The starting design was a nanobody of 124 residues, modelled against a GNAT family acetyltransferase from Alphaproteobacteria. Every structure and outcome here came from structure prediction, and no binding was measured.

Target: MRPGAPTTRPSNASSPPCNPIEVRIADQLAGGAPPTSSSPIVRPAGAEDIPALAAIIRGVGLFSAEEADDFVASLPAALAESQDGRQWLVTSDGSGAALFQPEPAPGVWNMLFLGVLPASRRRGVGRDLVIAVERRTIELGARMLLIDTSSLPAMAPARALYAFLGYEQVAEIPDYWAVGDSKWTFRRVLS

Starting nanobody: QVKLEESGGGSVQTGGSLRLTCAASGRTDSLLVMGWFRQAPGKEREFVSGINLRLGFSGYADSVKGRFTISRDNAKNTVDLQMNSLKPEDTAIYYCAATTNARLSSDSEKYDYWGQGTQVTVSS

Numbering runs sequentially along each chain, not by an antibody scheme. The nanobody's CDR2 made most of the contacts, with L55 against target P20, F63, F71 and L112, and the backbone of residues 53 to 55 hydrogen-bonded to target R86. CDR1 reached target Y176 and W177, CDR3 reached target E67, and framework R72 formed a salt bridge with target D84.

Round 1 changed R to Y at position 54 in CDR2 and A to F at position 102 in CDR3. R54 had touched target I21, N110 and L112 and paired with D148, while A102 had no steady contact. Predicted affinity increased, and this became the reference. In a shifted pose, Y54 hydrogen-bonded to target D148 and lay against L112 and W177, and F102 also met W177. Aromatic packing around that tryptophan may explain the joint gain.

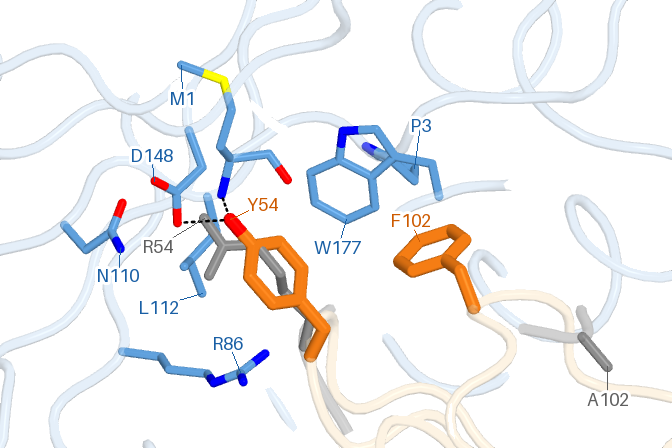
Positions 54 (R to Y) and 102 (A to F) near target L112, D148 and W177, with old side chains gray, new ones orange and target residues blue. Dashes in these pictures mark polar contacts in a single prediction; some don't hold up in repeat predictions, and the text doesn't count them.

Round 2 tried Y to R at position 54 and F to I at position 57, where the CDR2 ring had rested on target D70 and F71. The variant scored far below the reference and could not be placed reliably. Arginine had been accommodated in the starting design, which cast suspicion on the loss of the ring at 57.

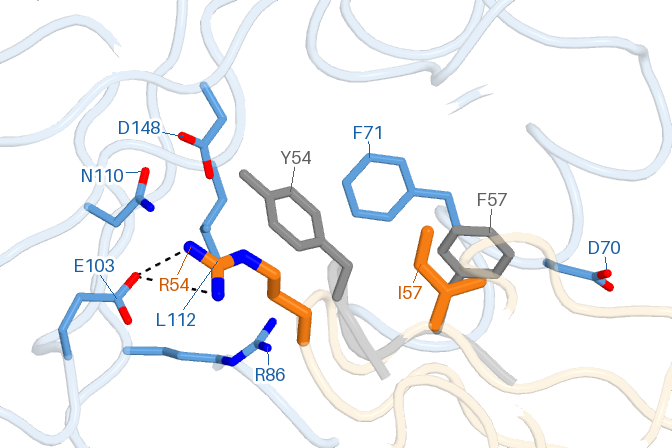
Positions 54 (Y to R) and 57 (F to I) with target D70, F71 and D148.

Round 3 combined L to N at position 53 with R to K at position 103. L53 had bonded to target R86 through its backbone, and R103 had formed a salt bridge with target E67. Predicted affinity was about the same, so the reference stayed. N53 kept the backbone bond, which needs no particular side chain. K103 still touched E67 and bonded to the backbone of target L62, although the salt bridges at binder positions 103 and 72 disappeared.

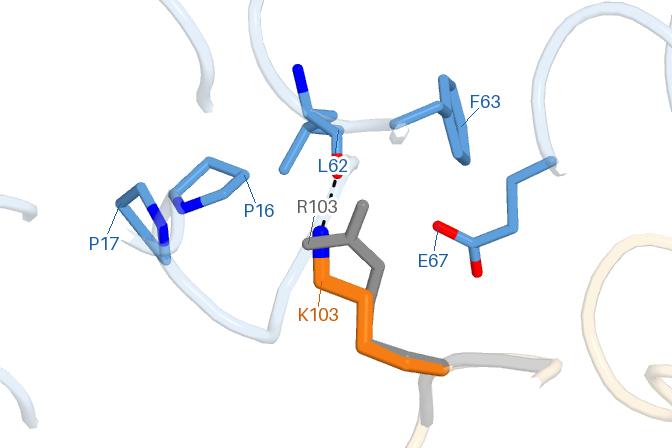
R to K at position 103 beside target L62 and E67, with the old binder overlaid on the new pose.

Round 4 made three mutations: Y to F at position 54, N to D at position 101 and R to Y at position 103. Y54 and R103 had engaged target D148 and E67, and N101 had no steady partner. Predicted affinity decreased sharply, leaving no dependable pose. Removing the hydroxyl and the positive charge may have cost both contacts with target acids.

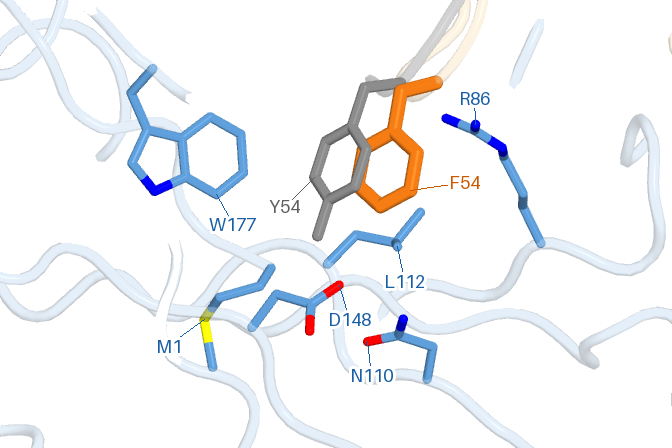
Y to F at position 54 near target L112, D148 and W177, overlaid on the reference pose.

Round 5 introduced G to E at position 56, which had grazed target S74 and R86, and F to M at position 102, which had leaned on target W177. The pair was predicted to destabilize the complex severely, and its placement was uncertain. Glutamate may have crowded CDR2, or methionine may have been a poor substitute for a flat ring.

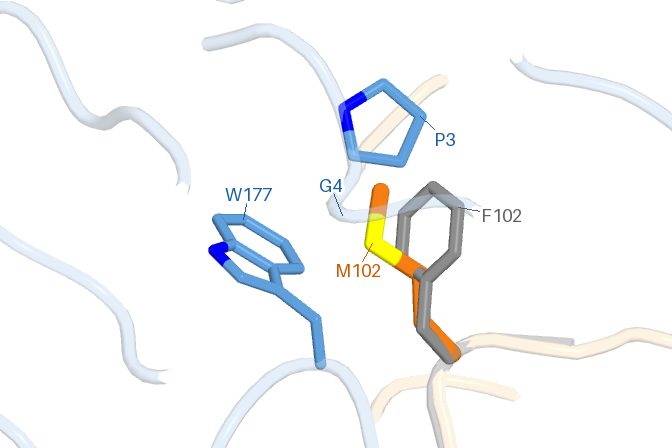
F to M at position 102 near target W177, overlaid on the reference pose.

Round 6 tested N to R at position 101 and L to F at position 104. Of these CDR3 residues, only L104 had reached the target, brushing E67 and D70. The design scored far below the reference, with no trustworthy pose. The sparse original contacts did not explain why.

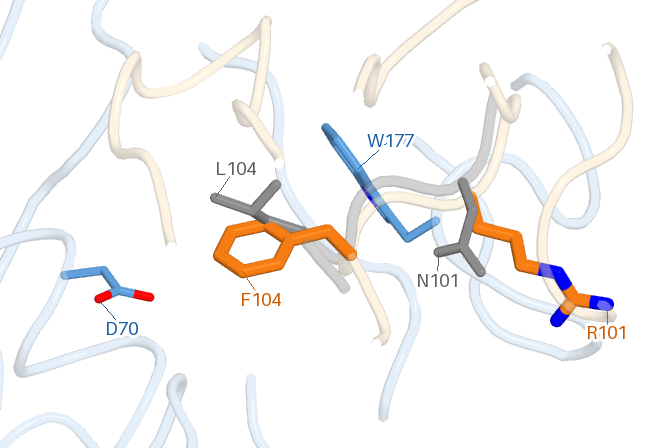
Positions 101 (N to R) and 104 (L to F) with target D70 and W177.

Round 7 paired L to I at position 32, the CDR1 contact with target Y176, with L to R at position 53, whose backbone held target R86. The mutations were expected to reduce affinity greatly. I32 touched both Y176 and W177, and binder D29 and S30 also reached Y176. However, the pose shifted, breaking the bonds from Y54 to target D148 and from S58 to target S74. The added CDR1 contact apparently could not compensate for a loosened CDR2.

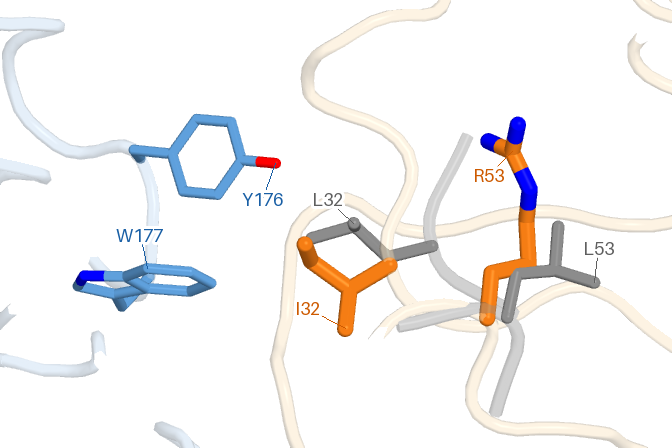
Positions 32 (L to I) and 53 (L to R) with target Y176 and W177.

Round 8 changed Y to T at position 54, the partner of target L112, D148 and W177, and T to R at position 100, which had skimmed target Y176. Predicted affinity fell steeply. T54 kept only its backbone bond, R100 gained nothing, and the shifted pose lost the bond from S58 to target S74. Threonine was probably too short to put its hydroxyl where tyrosine had.

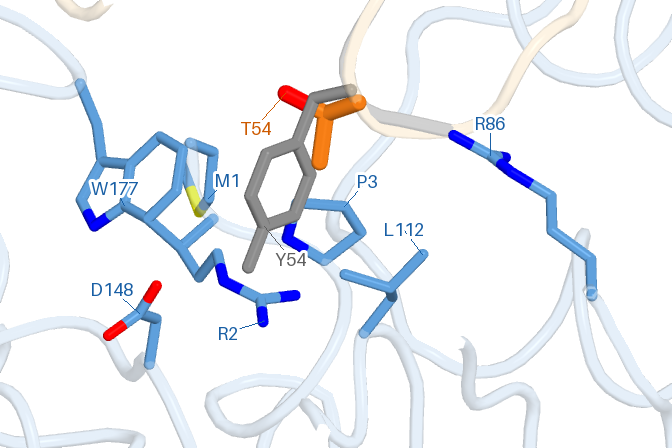
Y to T at position 54 among target R86, L112, D148 and W177.

Round 9 brought Y to H at position 54 and F to L at position 57, replacing the rings against target L112 and F71, respectively. This was predicted to diminish binding greatly, and no reliable pose emerged. Both replacements were smaller and may have left the site underfilled.

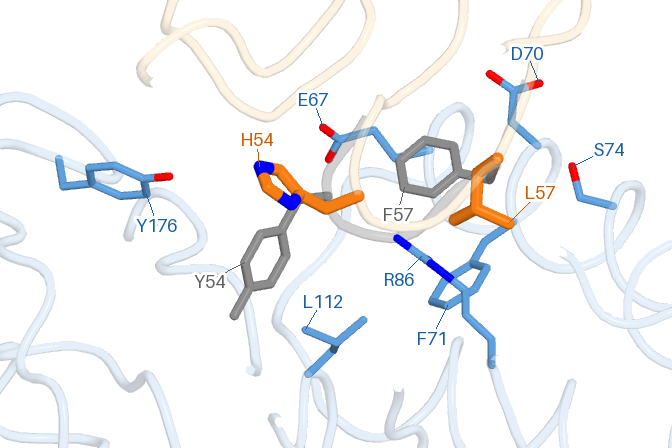
Positions 54 (Y to H) and 57 (F to L) near target F71 and L112, overlaid on the reference pose.

Round 10 tried L to F at position 32, next to target Y176, and R to D at position 103, the partner of target E67. The variant scored far below the reference and lacked a convincing pose. Repulsion between aspartate and E67 was a plausible contributor.

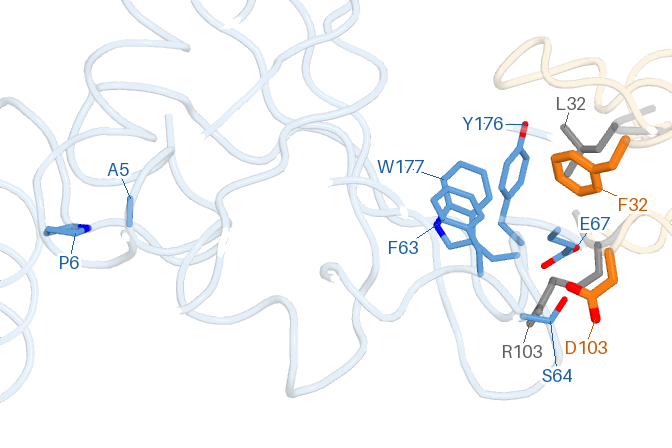
Positions 32 (L to F) and 103 (R to D) with target E67, Y176 and W177.

Round 11 combined Y to N at position 54 with S to H at position 58. Y54 had bonded to target D148, and the S58 backbone to target S74. The pair was expected to reduce affinity heavily, and the pose became uncertain. Asparagine can form hydrogen bonds but probably lacked tyrosine's reach and surface.

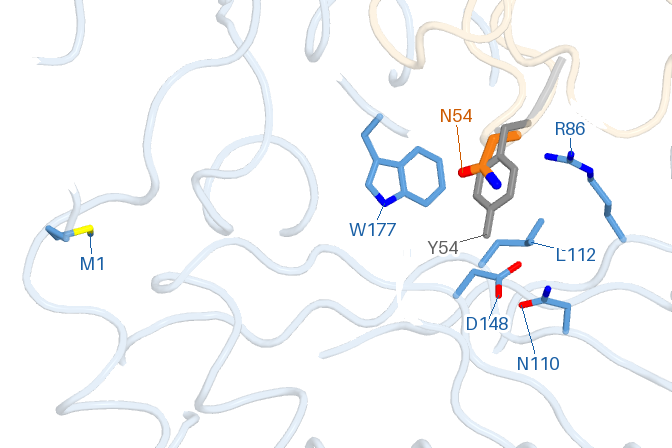
Y to N at position 54 near target L112, D148 and W177.

Round 12 made L to G at position 32, F to V at position 57 and R to T at position 103, whose partners had included target Y176, F71 and E67, respectively. Predicted affinity decreased greatly, and the nanobody could not be positioned with confidence. Shortening a side chain in every CDR likely removed too much contact.

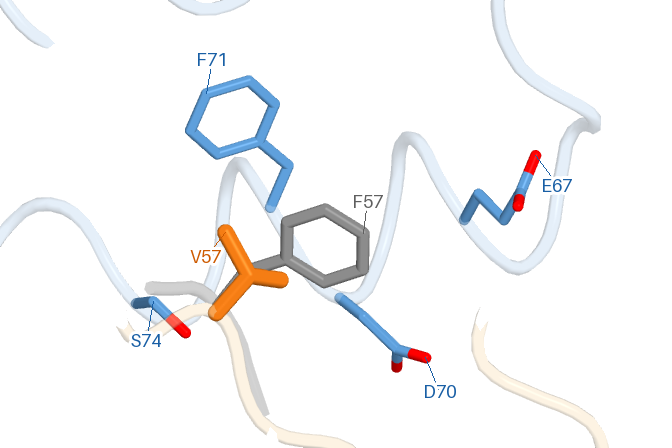
F to V at position 57 near target D70 and F71, overlaid on the reference pose.

Round 13 tested L to V at position 55, nestled among target F63, F71 and L112, and L to F at position 104, close to target E67 and D70. It scored far below the reference, without a credible pose. Valine may have underfilled the hydrophobic pocket, though F104 had also been present in round 6.

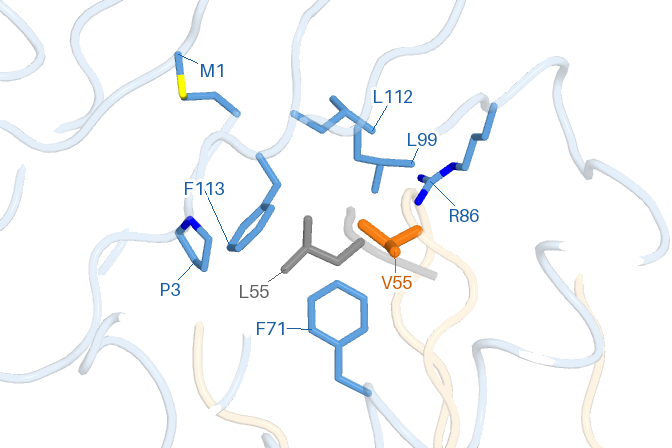
L to V at position 55 near target F71, L112 and F113, overlaid on the reference pose.

Round 14 changed L to F at position 32, beside target Y176, and L to F at position 55, in the hydrophobic pocket. The combination was predicted to diminish binding. Both rings kept the old contacts, with F32 adding target W177 and F55 adding target F113, so the contacts did not account for the decline.

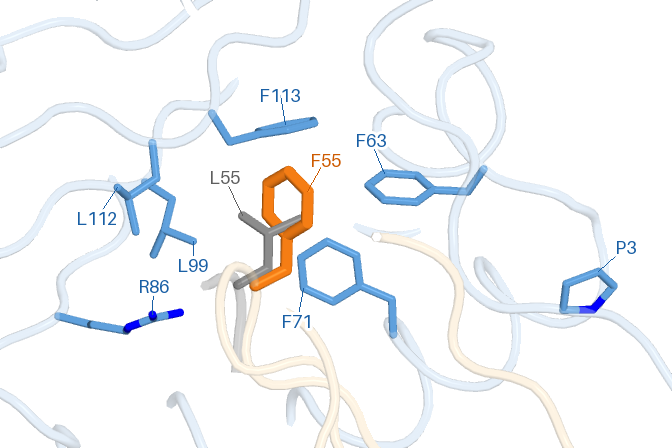
L to F at position 55 among target F63, F71, L112 and F113.

Round 15 paired F to I at position 57, against target D70 and F71, with F to W at position 102, against target W177. The mutations were predicted to destabilize the complex strongly, and no pose was dependable. Tryptophan may have been too bulky, but every variant with an aliphatic residue at 57 had fared this way.

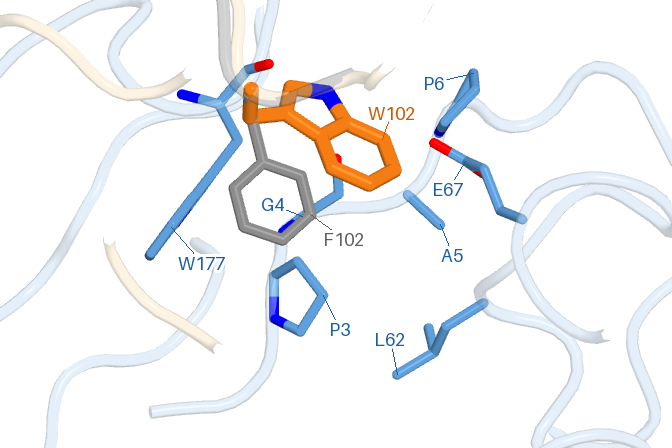
F to W at position 102 near target W177, overlaid on the reference pose.

Round 16 introduced L to K at position 32, S to R at position 106 and K to D at position 110. L32 had touched target Y176, while the two CDR3 residues had no steady contacts. The set was predicted to boost binding and became the reference. K32 stayed against Y176, binder D110 remained free, and R106 formed salt bridges with target E66 and D70. Charge pairing with that acidic helix was a likely reason, although no mutation was isolated.

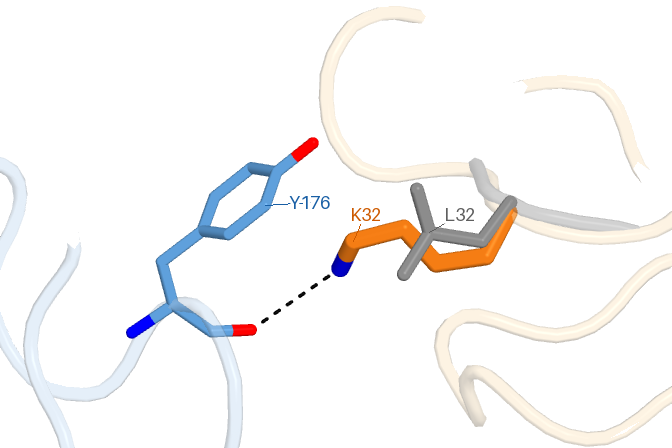
L to K at position 32 beside target Y176, with the old binder overlaid on the new pose.

Round 17 combined L to F at position 55, among target F63, F71 and L112, with S to A at position 108, which had no steady contact. It scored above the reference and replaced it. F55 again reached target F113, the pose shifted, and F57 gained target F63, while A108 remained free. A better-filled aromatic pocket may have helped. If so, the decline in round 14 reflected F32 or the different surrounding sequence.

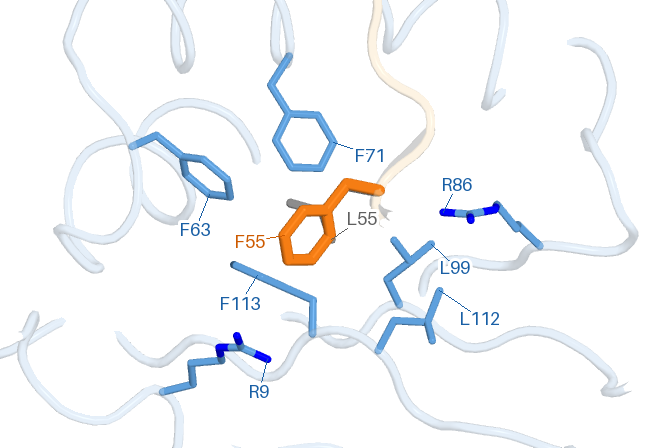
L to F at position 55 with target F63, F71, L99, L112 and F113.

This design, carrying the mutations of rounds 1, 16 and 17, was the best overall. It scored far above the start and had a confidently predicted interface.

Final nanobody: QVKLEESGGGSVQTGGSLRLTCAASGRTDSLKVMGWFRQAPGKEREFVSGINLYFGFSGYADSVKGRFTISRDNAKNTVDLQMNSLKPEDTAIYYCAATTNFRLSRDAEDYDYWGQGTQVTVSS

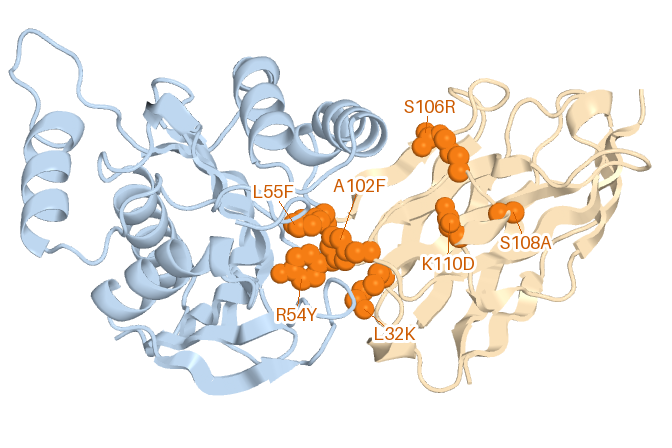
The final complex, with the target pale blue, the binder pale orange and the changed side chains as orange spheres.

Although mutations were always tested in groups, the predictions favored an aromatic CDR2. Tyrosine at 54 suited target L112, W177 and D148, and phenylalanines at 55 and 57 covered the hydrophobic patch around target F63 and F71, with backbone bonds to target R86 and S74 alongside. Around that core, the favored residues were phenylalanine at 102 against target W177, lysine at 32 against Y176 and bonded to its backbone, and arginines at 103 and 106 facing target E66, E67 and D70. The predictions disfavored designs that replaced Y54, shrank 55 or 57, removed the positive charge at 103, or placed phenylalanine at 32 or 104.